# Designing a minibinder for a Gaiella cupin domain

The binder covered a group of β-strands, their neighbouring loops, and a glycine-rich loop leading into a short helix on its target, a cupin domain-containing protein from Gaiella sp. All structures and outcomes here were computed, so experiments might show something different.

Target sequence: MDVVDLITLEGRGPAWGAASEELNATLLVWREGEGQPDHVNEERDVALVALEGSGLLVVDGDEHALAAGTLAIVPRGANRSVVAGPDGLRCLTVHRRRGGLGLGDFRGARAGEQGGRG

Starting minibinder, 94 residues: SRKELLEKIIELLEKFAEKNPEYAGFAQWLIKEFKEALELEEEEEEEGDEEAEEELEEMLEIIGEKMEDVYENTGGDDEELKRLLADIIIRLFQ

Backbone model:
């Protein structure tokens, strides 16, 4: 079991993470203009808690300001994006576990460099 | 062996954390989890305990799922982290 101070933990992007049998938690620390592009989680709701700074959460085209203390529960299937505001954004995301490995094509991670070379 | 693989993964993460202080918190969490997995691996090898093997497999699946989540859902300028995670997942599960 991990106990962590989410306010004082230093980092950028995925600054901390943890998982259990049931939950998957990530601390995200973004500078101005950073965030997550539009994407969809087909299977799981996501709780997003803004801890410091500011940002904009867009869910299916609807804009929601993020500030310290903001909680959003983004339903599965929704198209969502987050962008950090002028002072950056520190936030926690929590969702339930998928319950198994996706085992996507990780060789494709370098598709822009080596895709189709075979 | 799986023990040697876990030791190598811990070494890669330790080196990555030293070179990349902005990701050190996440890397240290992974190091902690893989060290716990290594302890279970050593118990399983020494005693042949089926419960230890099941616990280890579940722990590795949880860790792997977390790495996949971070790999797939992290924005920003974090390509070196993503390459490291992909390398670890390939080594561990393939």
């Amino acid at each position: 079991m991990d106990v962590v101070d989410l306010i004082t933990l230093e980092g950028r992007g995925p600054a901390w993470g943890a998982a259990s049998e049931e939950l998957n938690a990530t601390l995200l620390v973004w500078r101005e203009g950073e965030g997550q592009p539009d994407h969809v989680n087909e299977e799981r709701d996501v709780a997003l808690v803004a801890l410091e700074g500011s940002g904009l959460l867009v869910v299916d085209g609807d804009e929601h300001a993020l500030a310290a203390g903001t909680l959003a529960i983004v339903p599965r299937g929704a198209n969502r994006s987050v962008v950090a505001g002028p002072d950056g954004l520190r936030c926690l995301t929590v969702h339930r576990r998928r319950g198994g490995l996706g085992l996507g094509d990780f060789r494709g991670a370098r598709a822009g460099e080596q895709g189709g070379r075979g | 062996s799986r023990k040697e693989l876990l030791e190598k993964i811990i070494e890669l993460l330790e080196k990555f954390a030293e070179k990349n202080p902005e990701y050190a918190g996440f890397a240290q969490w992974l190091i902690k989890e893989f060290k716990e997995a290594l302890e279970l691996e050593e118990e399983e090898e020494e005693e042949g305990d089926e419960e230890a093997e099941e616990e280890l497999e579940e722990m590795l699946e949880i860790i792997g799922e977390k790495m996949e989540d971070v790999y797939e859902n992290t924005g920003g300028d974090d390509e070196e982290l993503k390459r490291l995670l992909a390398d670890i997942i390939i080594r561990l599960f393939q």

Target residues are always labelled as such, and all others belong to the binder. At the start, binder helix 2 lay along the strand around target W16, helix 3 reached from the strands to the loop around target R97, and helix 4 met target L101, L103 and F106. Each variant was made from, and compared with, the best design so far, called the template.

## 1. E44A and A86R

With E44A and A86R, predicted interaction with the target was strongly favoured, and this variant became the template. Position 44 in helix 2 had no steady target contact before or after. In helix 4, R86 lay against target F106, as alanine had. Arginine may cover an aromatic ring better, but the gain could not be assigned to either substitution.

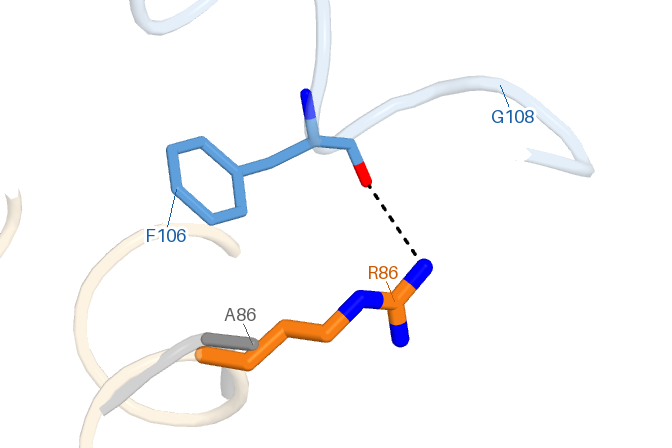
A86R beside target F106 and G108, with the old side chain gray, the new one orange and target residues blue. Here and below, any dashes link polar atoms that lie close in one sampled model; the text goes by what most predictions agree on, which may be fewer bonds.

## 2. K32H and E65P

After K32H and E65P, modelled binding fell far below the template's. The variant could not be placed reliably. K32 had formed a salt bridge with target D2, while E65 had paired with target R97 and hydrogen-bonded to the backbone of target R98, G99 and G100. Proline lacks that acidic group and probably also disturbed helix 3.

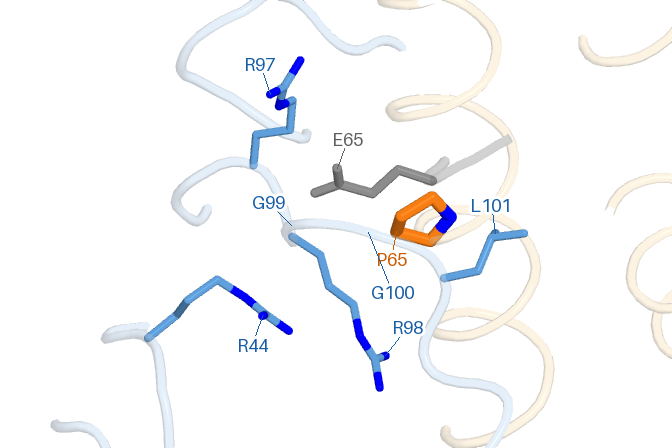
E65P with target R44 and R97 through L101.

## 3. Y23F and E65Q

Variant Y23F/E65Q behaved as a much poorer binder in the prediction. Loop residue 23, without its hydroxyl, moved from target P14 to target R12. Q65 kept a backbone hydrogen bond to target R98 but lost the others and the salt bridge, suggesting that glutamate's charge mattered as well as its shape.

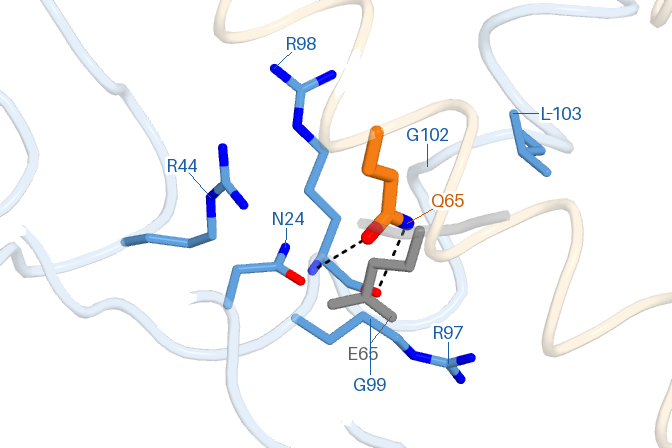
E65Q with target R44, R97, R98 and G99.

## 4. Y71L and F93Y

With Y71L and F93Y, the computed interaction was disfavoured. The smaller L71 lost tyrosine's contact with target F106, and Y93 stayed against target L103 but left target L101. The binder also shifted, and E65 and E68 each lost a hydrogen bond to the target backbone. A missing ring and an added hydroxyl may both have suited this hydrophobic patch poorly.

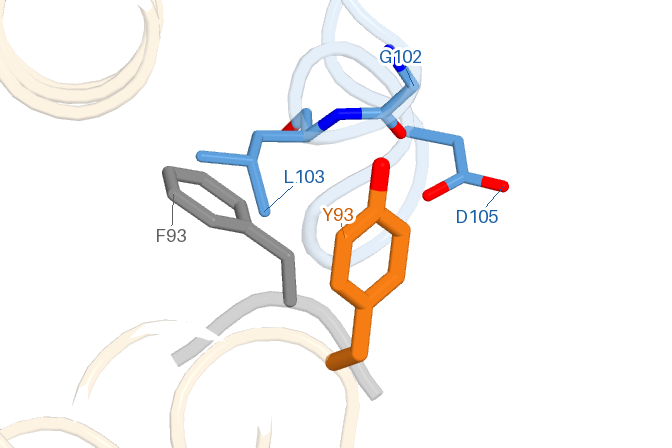
F93Y near target G102, L103 and D105, with the old binder laid onto the new pose.

## 5. E72K and I89V

Following E72K and I89V, predicted binding dropped sharply. E72 had formed a salt bridge with target R98, whereas lysine put a positive charge beside that arginine, a likely source of repulsion. V89 still touched target F106. Nearby, E65 lost its hydrogen bonds to target G99 and G100.

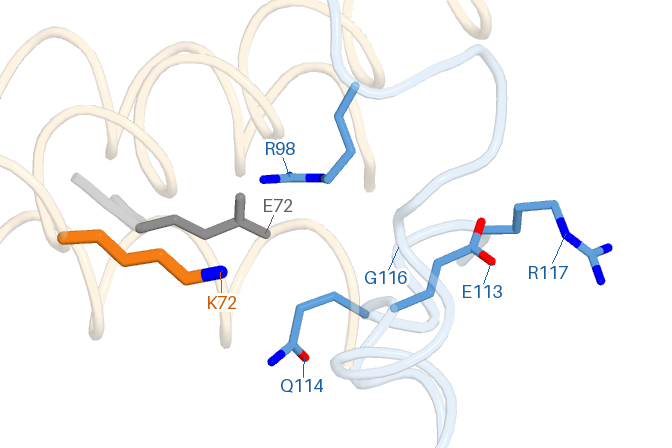
E72K with target R98, G116 and R117.

## 6. E33Q and E65D

Variant E33Q/E65D was modelled as a weaker binder. Q33 removed a negative charge near target D2 and made little contact. D65 kept the salt bridge with target R97 but lost the backbone hydrogen bonds. Aspartate is one carbon shorter, so it apparently supplied the charge without the reach.

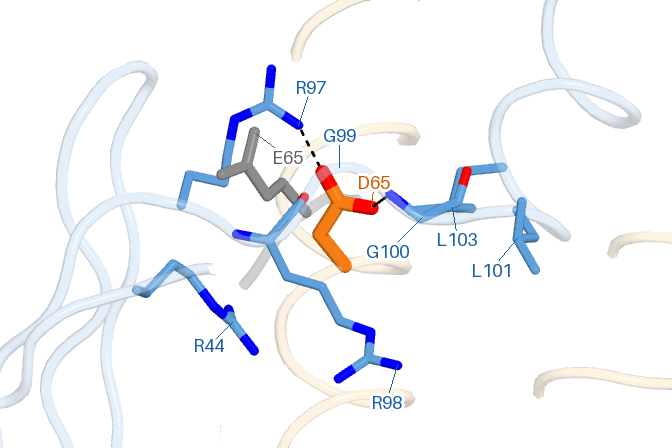
E65D beside the target loop from R97 to L101.

## 7. E61D and F93L

With E61D and F93L, predicted interaction was strongly disfavoured. D61 left target L101 and only grazed target R97. L93 kept target L101 but exchanged target L103 for target F106, with which Y71 lost contact. The shorter side chains may have covered the target's leucines less well.

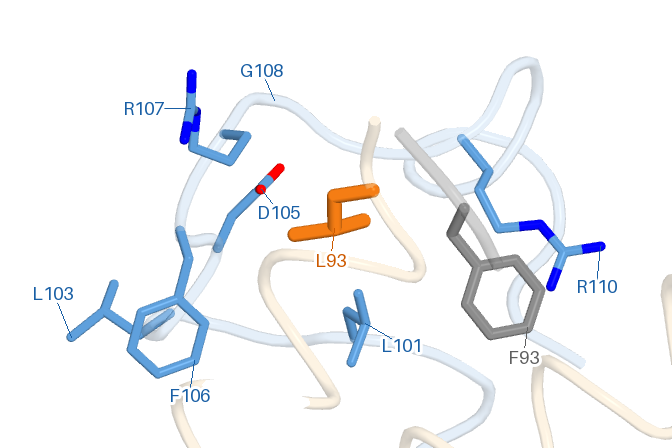
F93L among target L101, L103 and F106.

## 8. E65R and N73Y

After E65R and N73Y, computed binding moved far downward. No dependable pose emerged, leaving the new contacts unknown. Arginine at 65 would plausibly repel target R97, glutamate's former partner. The bulky Y73 replaced an asparagine that had hydrogen-bonded to the backbone of target R117 and G118.

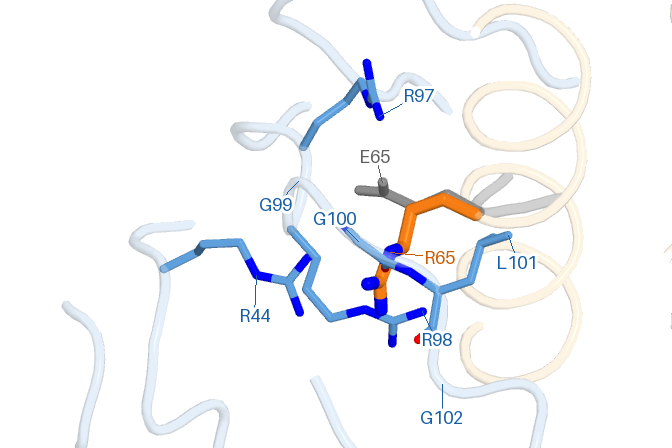
E65R near target R97 through G102, with the variant laid onto the earlier design's pose.

## 9. K32E and L81M

Variant K32E/L81M was predicted to be a severely compromised binder. Reversing the charge at 32 removed the salt bridge to target D2, and W29 lost its hydrogen bond to the same aspartate. M81 rested on target P14 as leucine had, so the charge reversal seemed the likelier cause.

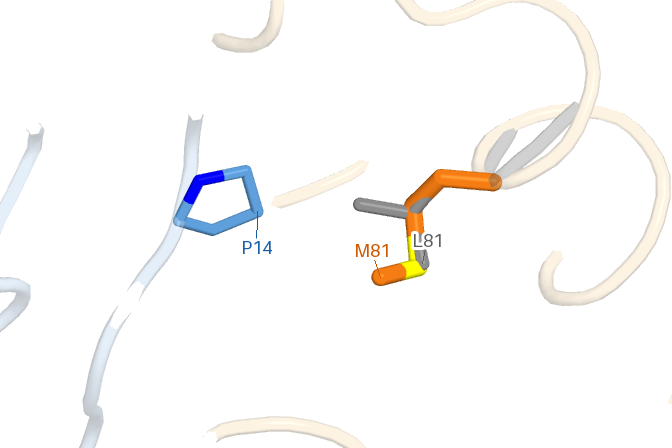
L81M beside target P14, with the old binder laid onto the new pose.

## 10. K66P and Q94R

With K66P and Q94R, modelled interaction was heavily disfavoured. The binder's placement became uncertain. K66 had stretched along target G17 through A19 and hydrogen-bonded to target N24, T26 and the backbone of target A25, whereas the terminal Q94 had only brushed target R107. Proline cannot donate those bonds and probably strained helix 3.

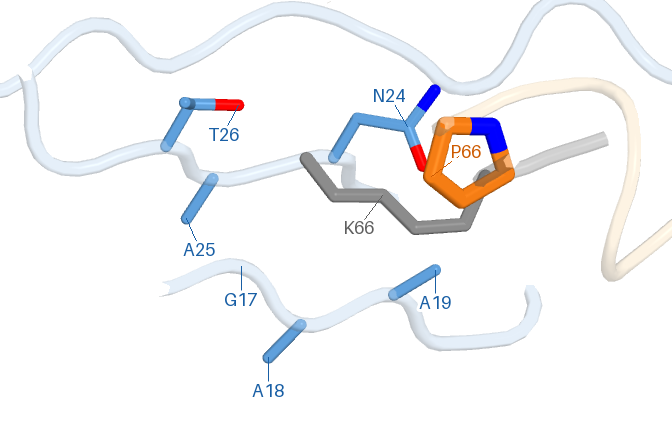
K66P with target G17 through A19 and N24 through T26.

## 11. E22Q and K66N

Following E22Q and K66N, predicted binding fell steeply. Q22 lost a backbone hydrogen bond to target R12 and most of its packing there. N66 retained only the contact with target A19, and was presumably too short to reach lysine's hydrogen-bond partners. Neighbouring E65 also lost bonds to the target backbone.

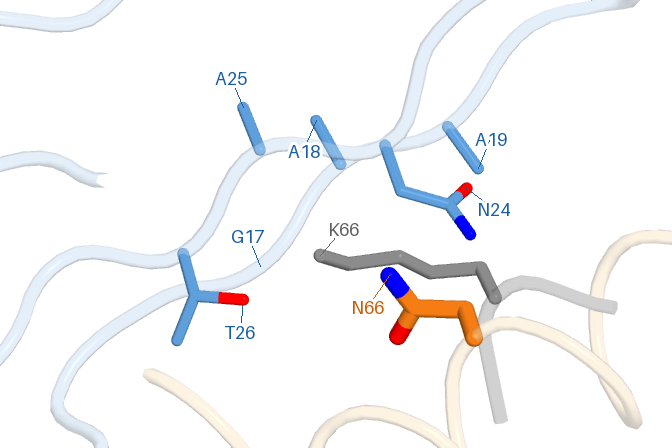
K66N with target A19, N24, A25 and T26.

## 12. E58I and D77E

Variant E58I/D77E behaved as an improved binder in the model and became the template. I58 in helix 3 removed a negative charge near target E21, perhaps easing repulsion, though it hardly touched that residue. The longer E77 in the following loop gained packing against target E34 despite their like charges. Elsewhere, E68 lost contact with target F106, and D69 its hydrogen bond to target H95.

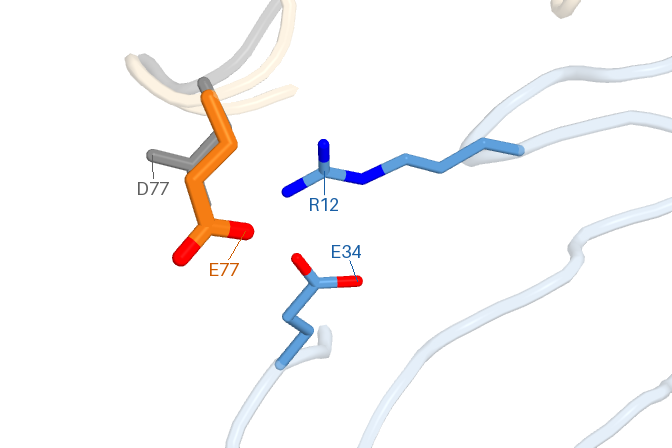
D77E beside target R12 and E34.

## 13. F26V and F93V

With F26V and F93V, computed interaction was strongly disfavoured. V26 kept the backbone hydrogen bond to target A15 but no longer lay against target W16 and G17. Residue 93 moved from target L101 to target F106, and the whole binder shifted. Valine was probably too small to replace these rings.

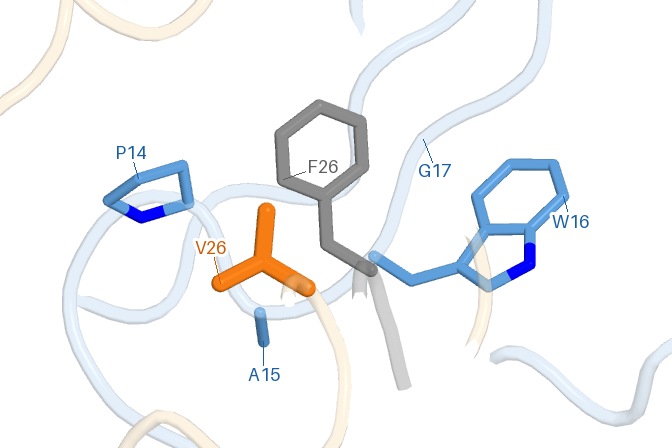
F26V along target P14, A15, W16 and G17.

## 14. N73Q and T74A

After N73Q and T74A, predicted binding moved upward, and both entered the template. N73 had only skimmed target Q36 and H39. The longer glutamine hydrogen-bonded to target T26, Q36 and T93 and lay against target L28, while A74 preserved the contact with target P14. D69 also gained bonds to target T26 and H95. Glutamine's reach was a plausible explanation, although it was not tested alone.

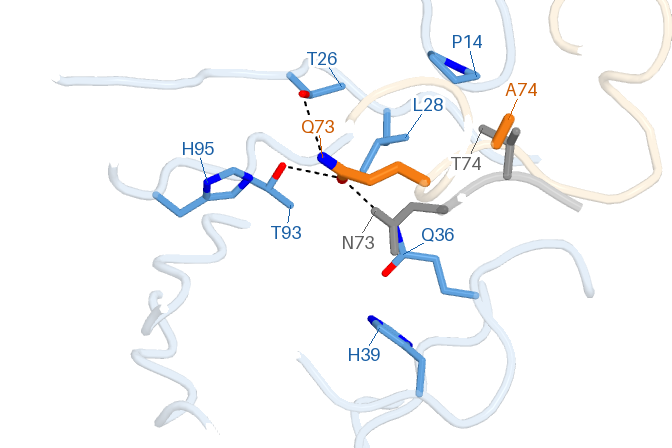
N73Q and T74A with target P14, T26, L28, Q36 and T93.

## 15. E65Q and Q94N

Variant E65Q/Q94N was computed to be a poorer binder. Q65 still hydrogen-bonded to the target loop, but its salt bridge with target R97 became an ordinary hydrogen bond, and D69 switched partners. Residue 94 remained at the fringe of target R107, which pointed to the lost charge at 65 as the likelier cause.

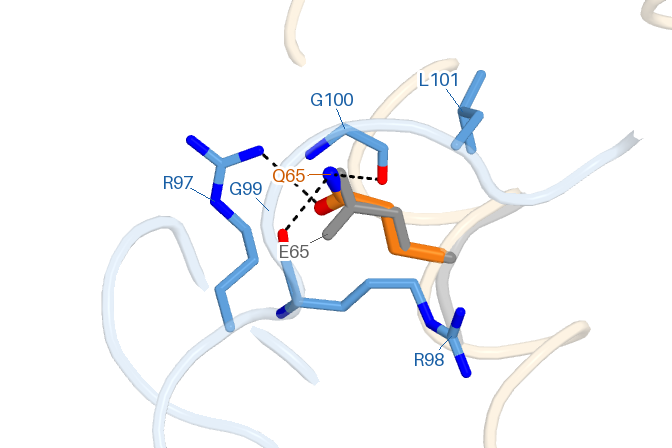
E65Q against target R97 through L101.

## 16. E22A and E77D

With E22A and E77D, predicted interaction was essentially unaffected, and the template was kept. A22 lost contact with target G11 but retained the backbone hydrogen bond to target R12, which needs no long side chain. D77 gave up packing against target R12 and E34. Unless the substitutions offset each other, these peripheral contacts contributed little.

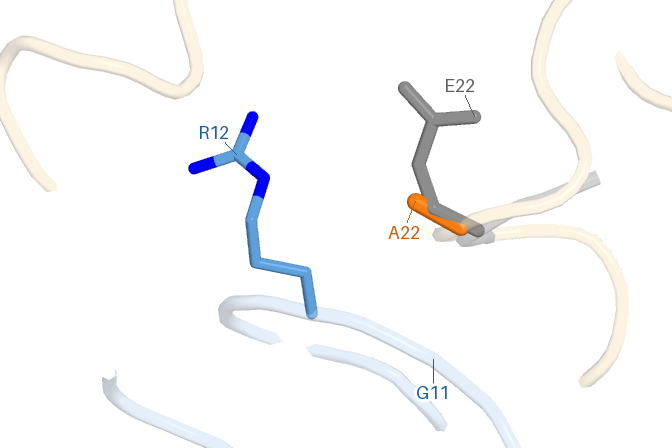
E22A beside target G11 and R12.

## 17. F26L and Q73H

Following F26L and Q73H, modelled binding declined greatly. L26 still met target W16 but lost target G17, where the absence of a side chain may favour a flat ring. H73 touched target L28 but made none of glutamine's hydrogen bonds, perhaps because its rigid ring could not adopt the same geometry.

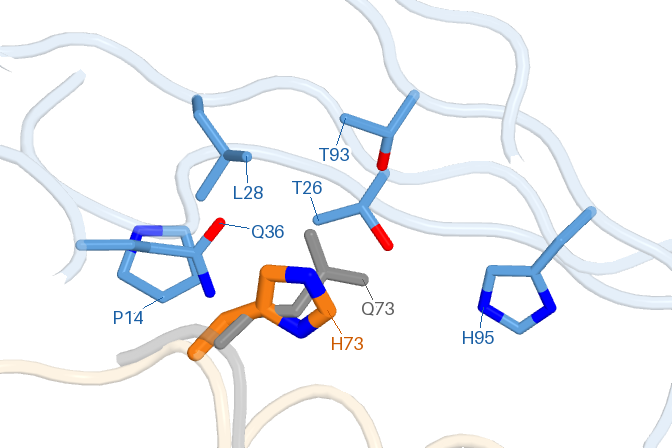
Q73H among target T26, L28, Q36 and T93.

## 18. E65M and K66R

Variant E65M/K66R behaved as a far weaker binder in the model. M65 lay along the target loop without a salt bridge or hydrogen bonds. R66 touched only target A19, and F26 lost its contacts with the target strand. Arginine kept the positive charge, but its broader tip may not have fitted where lysine's did.

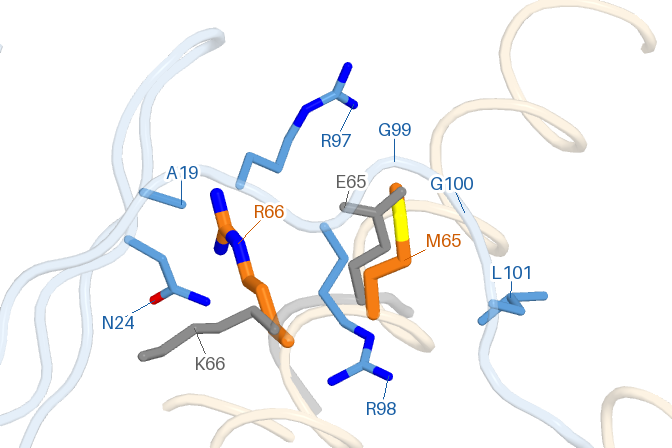
E65M and K66R with target A19, N24 and R97 through L101.

## 19. W29F and E65P

With W29F and E65P, predicted interaction was heavily disfavoured. The model found no convincing placement. W29 had covered target G17 through A19 and hydrogen-bonded to target D2, a bond that phenylalanine's ring cannot make. Proline at 65 again removed the acidic group and probably distorted the helix.

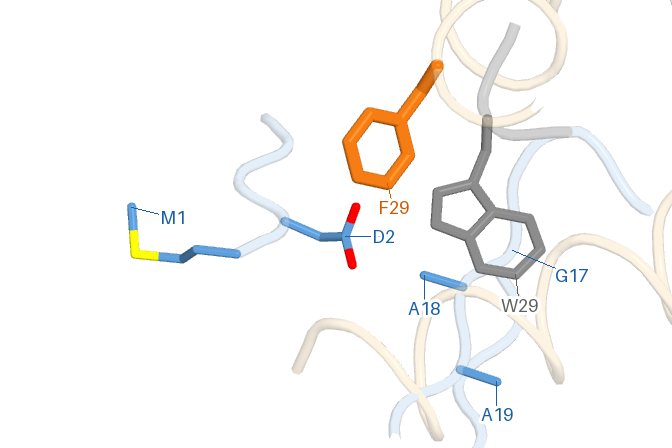
W29F near target D2 and G17 through A19, with the variant laid onto the earlier design's pose.

## The final design and what the target wants

The best design was variant 14, carrying E44A, E58I, N73Q, T74A, D77E and A86R. It was predicted to bind far better than the start, with a confidently modelled interface.

Final sequence: SRKELLEKIIELLEKFAEKNPEYAGFAQWLIKEFKEALELEEEAEEEGDEEAEEELEIMLEIIGEKMEDVYEQAGGEDEELKRLLRDIIIRLFQ

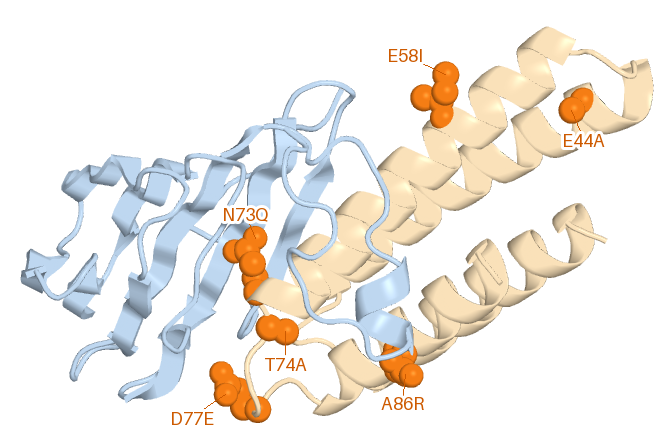
The final complex, with the target pale blue, the binder pale orange and side chains that differ from the start as orange spheres.

Because substitutions came in pairs, preferences at single positions remained inferences. The predictions favoured polar side chains with enough reach on helix 3: glutamate at 65 for target R97 and the adjoining backbone, lysine at 66 for target N24 through T26, and glutamine at 73, alongside A74, for target T26, Q36 and T93.

On one flank, they favoured aromatic F26 and W29 against the target strand, with positive K32 facing target D2. On the other, they favoured Y71, R86 and F93 around the hydrophobic patch of target L101, L103 and F106. Removing the acid at 58, near target E21, also accompanied a predicted gain.

The predictions argued against proline in helix 3, smaller replacements for the aromatic residues, and charge reversals facing target D2, R97 or R98. Even conservative substitutions at 65 and 66 appeared only in variants predicted to bind worse.